Engineer: The target is the phage gp6-like head-tail connector protein: MTDYAFYMTVYLGDSIPQEDFDRLAKRAEEQIARYKRIYRVDAPDANSENMAICAMADALYYFETAQNGGIVTSSSIGSVSSSQKTDAIDISPKAQAAELYRCACQYLDIYRGCSLC

The starting minibinder is: QSAKEILERRLEEFQRRLNKQMRKMLKKIRAKHSGARAAIAAYPIRQAYRRQLHMRERAARRALAQ

Predicted starting complex, target first:
């Protein structure tokens, strides 16, 4: 299990507060489990999966921060007006999934057909 | 054994240099921005530094282990 001590001392993370880490790490674990159901996933060493979890948690925190703080008009419950256009940060579900995958590939060997990511 | 230790020491030194560079850049961002804007601007910079470090670590470990 990846804990906050690992995040702070091995991954050297400094973005996620302790109270948010376990939730975000769990979401990262669930996403890695989905990769393992679809692809062959190898961890090069004992810490590789934990490092991937930390990197993915950082990405999740970044997207949550962008949604909550970077686009003020999107804080409402209902639909958001189109008067404020999307900035350079793509927070769509597709973009988030792509970034999570990229983070996982930094530490894990994920086989998609004939090539590594 | 001593080759592994030398490589690990060189990687730690490289990591320290990258972290200092990253912190300098992040300090400039935090001076210009606050709150969520600073955090949003910091993420891609941090990820670029981690990717560079990780690529170096991965290459070194493959050369040593193989």
């Amino acid at each position: 299990m990846t804990d906050y001590a690992f995040y702070m001392t091995v991954y050297l993370g400094d973005s996620i507060p302790q109270e948010d880490f376990d939730r975000l790490a769990k979401r990262a674990e669930e996403q890695i489990a989905r990769y393992k159901r679809i692809y062959r996933v190898d961890a090069p060493d004992a810490n590789s999966e934990n490092m991937a979890i930390c990197a993915m948690a950082d990405a999740l925190y970044y997207f949550e921060t962008a949604q909550n703080g970077g686009i003020v008009t999107s804080s409402s419950i209902g639909s958001v007006s189109s008067s404020q256009k999307t900035d350079a940060i793509d927070i769509s579900p597709k973009a988030q999934a792509a970034e999570l995958y990229r983070c996982a590939c930094q530490y894990l060997d994920i086989y998609r057909g004939c090539s590594l990511c | 054994q001593s080759a592994k230790e030398i490589l690990e020491r060189r990687l730690e030194e490289f990591q320290r240099r990258l972290n200092k560079q990253m912190r300098k850049m992040l300090k400039k961002i935090r001076a210009k921005h606050s709150g969520a804007r600073a955090a949003i601007a910091a993420y891609p910079i941090r990820q670029a530094y981690r990717r560079q470090l990780h690529m170096r670590e991965r290459a070194a470990r493959r050369a040593l282990a193989q």

Analyst: Everything said here about structures and binding comes from computational prediction, not measurement.

Engineer: Does Q15E, in the binder's first helix, favour or disfavour binding?

Analyst: It is predicted to do neither. Q15 only grazes the target's L12, and the glutamate makes no lasting contact. Binder R30 gains a salt bridge to target D14, without net benefit, so the starting design stays.

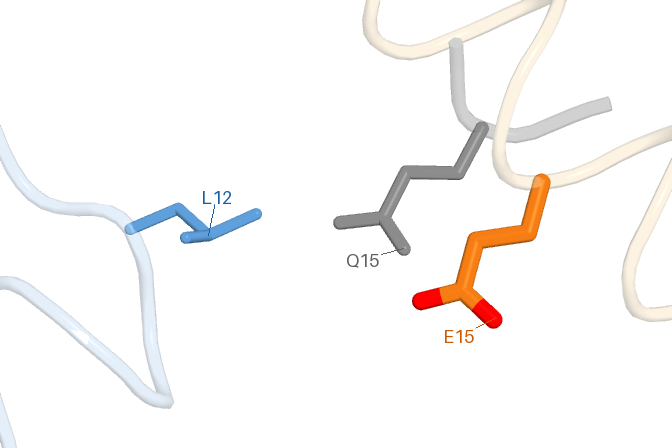
Q15E near target L12, with the old side chain gray, the new one orange and target residues blue. The close-ups each come from a single predicted structure, whose polar contacts are dashed; the text follows the consensus of the predictions, so the two can differ.

Engineer: Is R50Y, in the second helix, likely to hurt the interaction?

Analyst: No, the predicted interaction stays about the same. R50 rests against target Y11 and hydrogen bonds to it and to the backbone of Y11 and L12. The tyrosine design cannot be placed reliably, so it is unclear what replaces those contacts, and it is not kept.

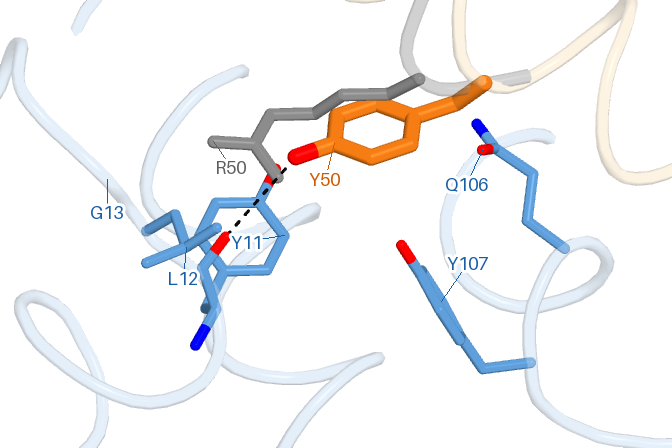
R50Y with target Y11, L12, Q106 and Y107.

Engineer: How do A36S and I40E together change affinity?

Analyst: They lower the predicted affinity and are dropped. In the binder's second helix, A36 lies against target G69, and I40 nestles among target Y62, A66 and I89. The new design's placement is uncertain. A charge in that nonpolar patch could be costly, but the serine may also contribute.

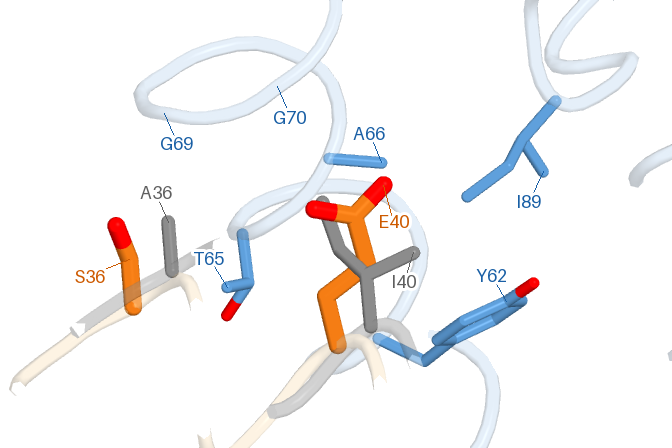
A36S and I40E with target Y62, A66, G69 and I89.

Engineer: Does the neighbouring A39V favour or disfavour binding?

Analyst: It favours binding in the prediction. Alanine hardly reaches target T65, whereas valine packs against both Y61 and T65, suggesting that its extra methyl groups fill space beside that target helix. The salt bridge from binder R30 to target D14 also appears. This becomes the best design so far.

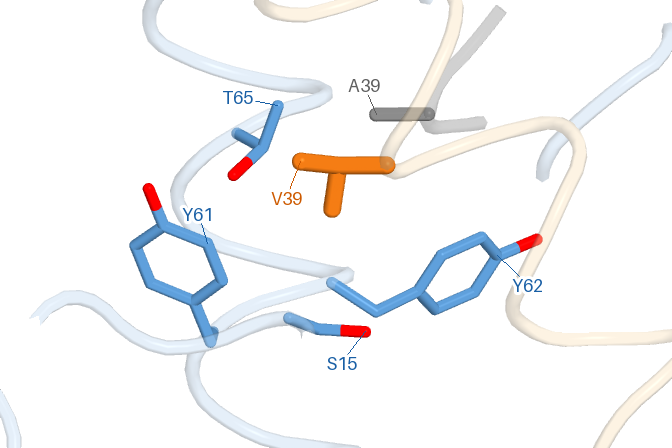
A39V with target Y61, Y62 and T65.

Engineer: Is adding L26R and Y43K likely to hurt?

Analyst: Yes, predicted binding is much worse. L26, in the first helix, only brushes target D14. Y43, in the second, packs against target D58, A59, Y62 and E99, and hydrogen bonds to E99. Losing that ring is a plausible cause, but the new pose is unreliable and the pair's effects cannot be separated. Neither is kept.

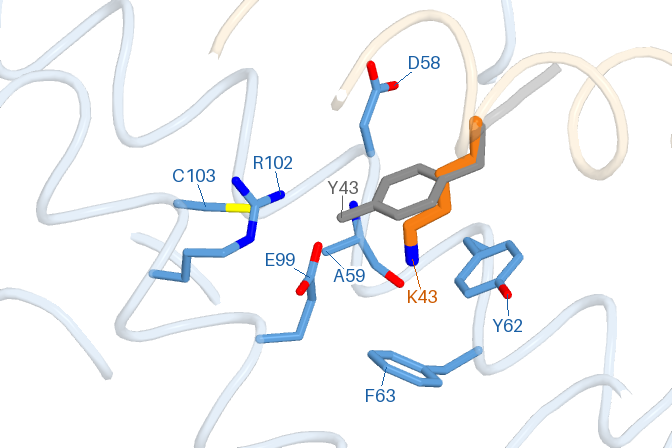
Y43K, laid onto the earlier design's pose, with target D58, A59, Y62 and E99.

Engineer: How do I40S and Y43R change affinity?

Analyst: They sharply lower the predicted affinity, so both are discarded. I40 packs against target Y62, T65, A66 and I89, and shares Y62 with binder Y43. No dependable pose emerges. Serine is probably too small and polar for that patch, and arginine may fit poorly despite the nearby acids, though neither can be blamed individually.

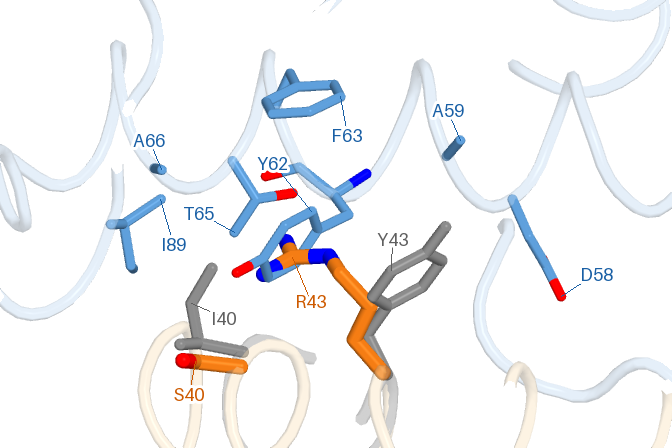
I40S and Y43R, laid onto the earlier design's pose, with target D58, Y62, A66 and I89.

Engineer: Does Y43Q alone favour or disfavour binding?

Analyst: It strongly disfavours predicted binding and is not kept. The model cannot settle on a pose, and here the loss belongs to position 43 alone. Glutamine can hydrogen bond, but it presumably cannot replace the ring's broad contact with target D58, A59, Y62 and E99.

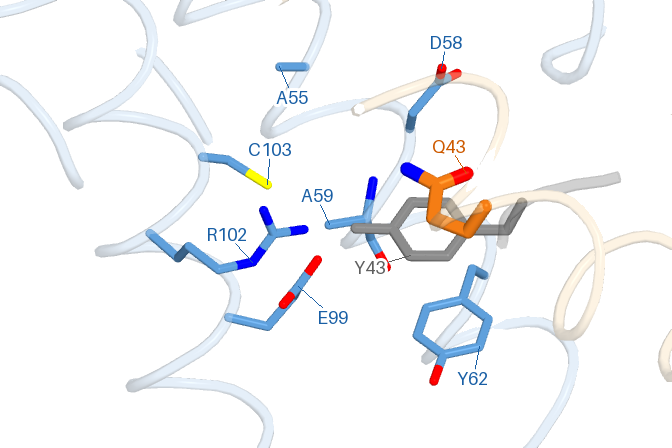
Y43Q with target D58, A59, Y62 and E99.

Engineer: Are R30E and Y43F together likely to hurt?

Analyst: Yes, they are predicted to hurt, and both are dropped. R30, in the first helix, forms a salt bridge with target D14 and hydrogen bonds to its backbone. Glutamate, sharing D14's charge, holds no contact. F43 retains the ring's packing but lacks the hydroxyl that bonds to target E99, and binder Q47 loses a hydrogen bond to target R102. Any of these losses could matter.

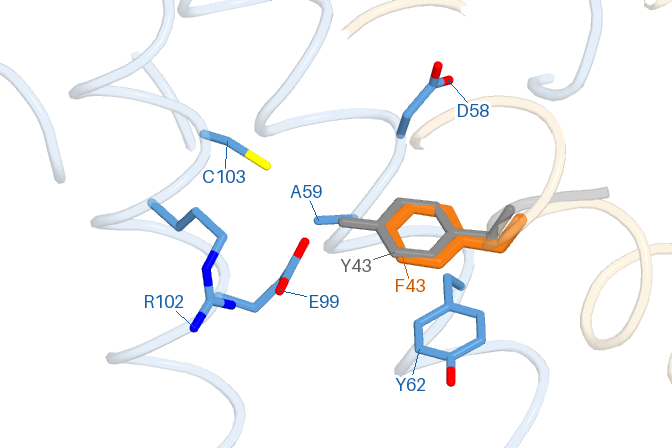
Y43F with target D58, A59, Y62 and E99.

Engineer: How does R30Y change affinity?

Analyst: It leaves the predicted affinity about unchanged. The salt bridge goes, but tyrosine packs against target D14 and hydrogen bonds to it, so a positive charge appears dispensable here. With nothing gained, R30 stays.

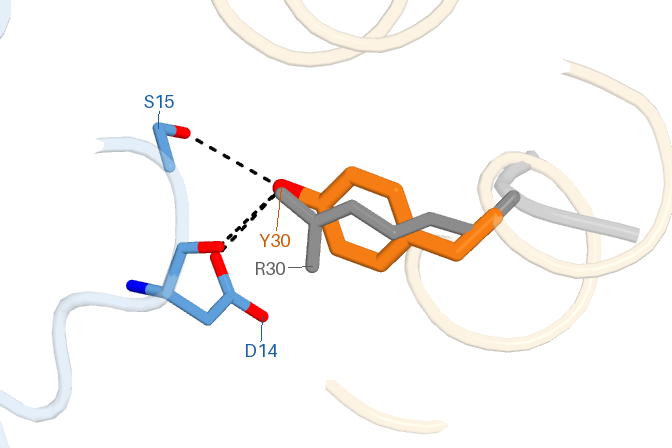
R30Y with target D14 and S15.

Engineer: Does I40L favour or disfavour binding?

Analyst: Neither, according to the prediction. Leucine touches target Y62, T65, A66 and I89, just as isoleucine does. The patch seems to accept either branching pattern in a nonpolar side chain of this size. I40 is retained.

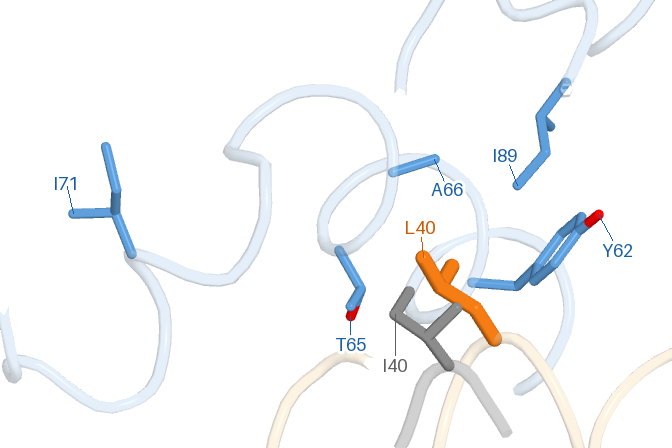
I40L with target Y62, T65, A66 and I89.

Engineer: Is Y43T likely to hurt?

Analyst: Yes, it is expected to hurt badly. This design has no trustworthy pose. Threonine has a hydroxyl, but is probably too short to reach target E99 or cover A59 and Y62 as tyrosine does. The best design so far still carries only A39V.

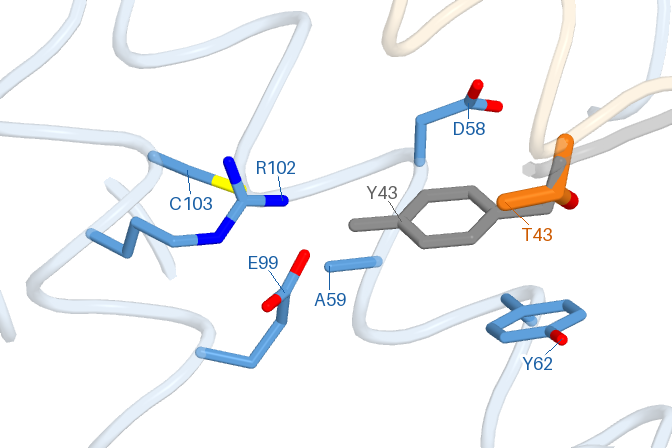
Y43T with target D58, A59, Y62 and E99.

Engineer: How does R23L, in the first helix, change affinity?

Analyst: It raises the predicted affinity. Arginine scarcely meets L12 in the target's loop, while leucine packs against it, plausibly shielding a nonpolar side chain from water. Binder R46 also gains packing against target Y11, although binder R50 loses a hydrogen bond to that residue. R23L joins A39V in the best design so far.

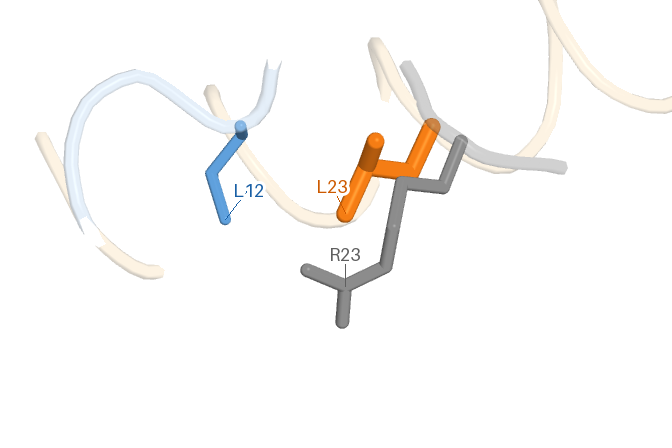
R23L with target L12.

Engineer: On that background, does I40L favour or disfavour binding?

Analyst: Again it is predicted to do neither. Leucine keeps isoleucine's contacts with target Y62, T65, A66 and I89, so the two look interchangeable on both backgrounds. I40 stays.

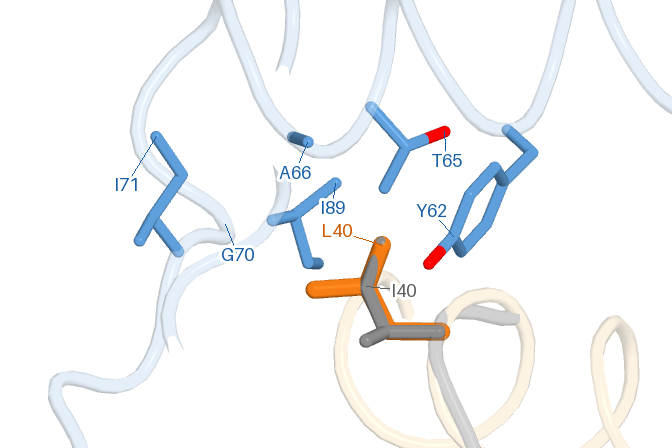
I40L with target Y62, T65, A66, I71 and I89.

Engineer: Is R30F likely to hurt?

Analyst: Yes, predicted binding falls steeply, so R30 remains. Arginine packs against target D14 and pairs with its charge, whereas phenylalanine only skims it. Tyrosine was tolerated, albeit before R23L, which suggests that this position needs a group able to donate a hydrogen bond to the aspartate.

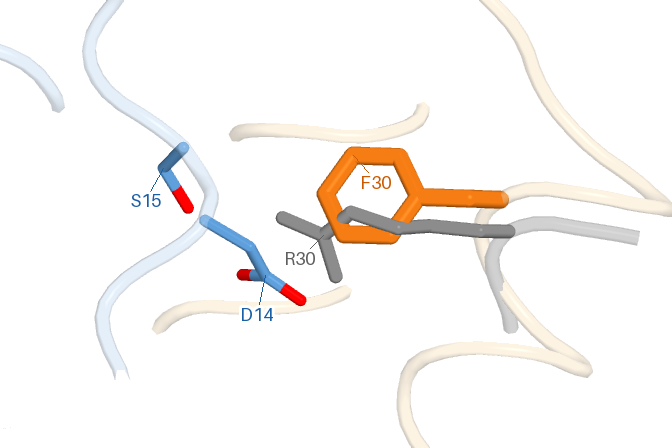
R30F with target D14 and S15.

Engineer: How do R46W and E57A, both in the second helix, change affinity?

Analyst: They greatly lower the predicted affinity and are discarded. R46 forms salt bridges with target D14 and D58, hydrogen bonds to the backbone of L12 and packs against Y11. Tryptophan merely brushes L12. Binder L23 also loses its packing on target L12, though binder R50 regains its hydrogen bond to target Y11. Position 57 has no stable contact before or after, so losing R46 is the likelier cause, but it is not isolated.

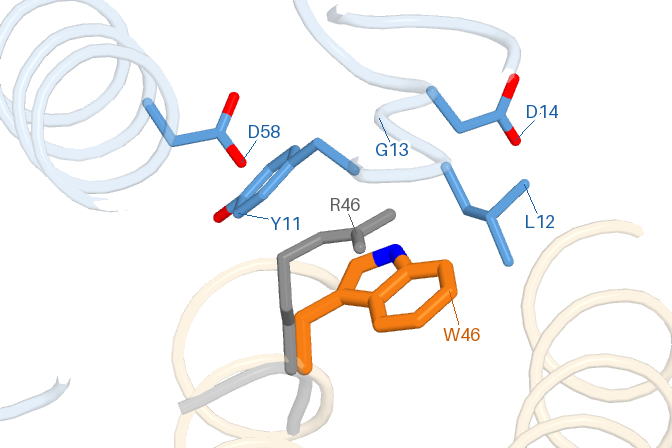
R46W with target Y11, L12, D14 and D58.

Engineer: Do K24A, in the first helix, and E57R favour or disfavour binding?

Analyst: They strongly favour predicted binding, and both are kept. Neither position holds a lasting target contact before or after. Elsewhere, binder R50 gains a hydrogen bond to target Y107, and binder R61 packs against target P44. The effect may be indirect, but the contacts do not show how it arises or which substitution is responsible.

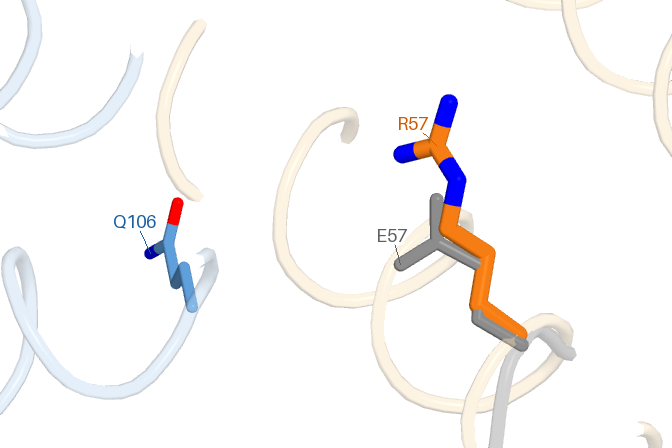
E57R with target Q106.

Engineer: Which design is best overall?

Analyst: The one carrying R23L, K24A, A39V and E57R. It is predicted to bind far better than the start, with a confidently modelled interface: QSAKEILERRLEEFQRRLNKQMLAMLKKIRAKHSGARAVIAAYPIRQAYRRQLHMRRRAARRALAQ

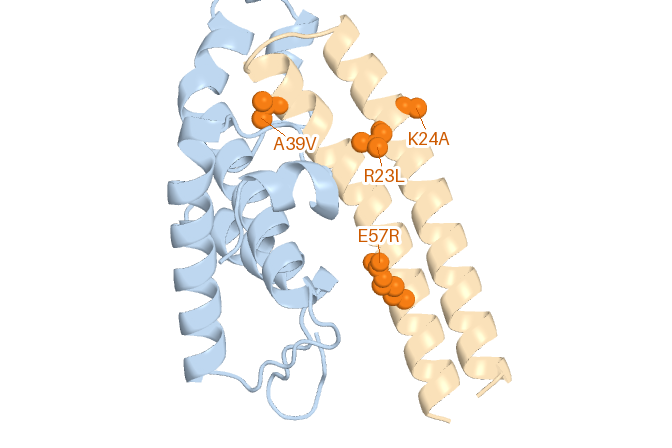
The final complex, with the target pale blue, the binder pale orange and side chains that differ from the start as orange spheres.

Engineer: What does this target want from a binder?

Analyst: The predictions favour a second helix anchored by Y43, with its ring against target D58, A59 and Y62 and its hydroxyl bonded to E99. Beside it, they favour valine at binder position 39 against target Y61 and T65, and isoleucine or leucine at 40 against target Y62, T65, A66 and I89.

At the target's loop, they favour leucine at binder position 23 to cover L12, and arginine or tyrosine at 30 to engage D14. Binder R46 appears worth keeping for its salt bridges to target D14 and D58. Binder Q47, R50, H54 and R61 extend the modelled interface with polar contacts to target R102, Q106, Y107 and D109, though the need for R50 is uncertain. A24 and R57 are favoured as a pair.

The predictions argue against replacing Y43 with a non-aromatic residue or putting phenylalanine at 30. Less firmly, because these came in pairs, they argue against polar or charged residues at 40, glutamate at 30 and tryptophan at 46.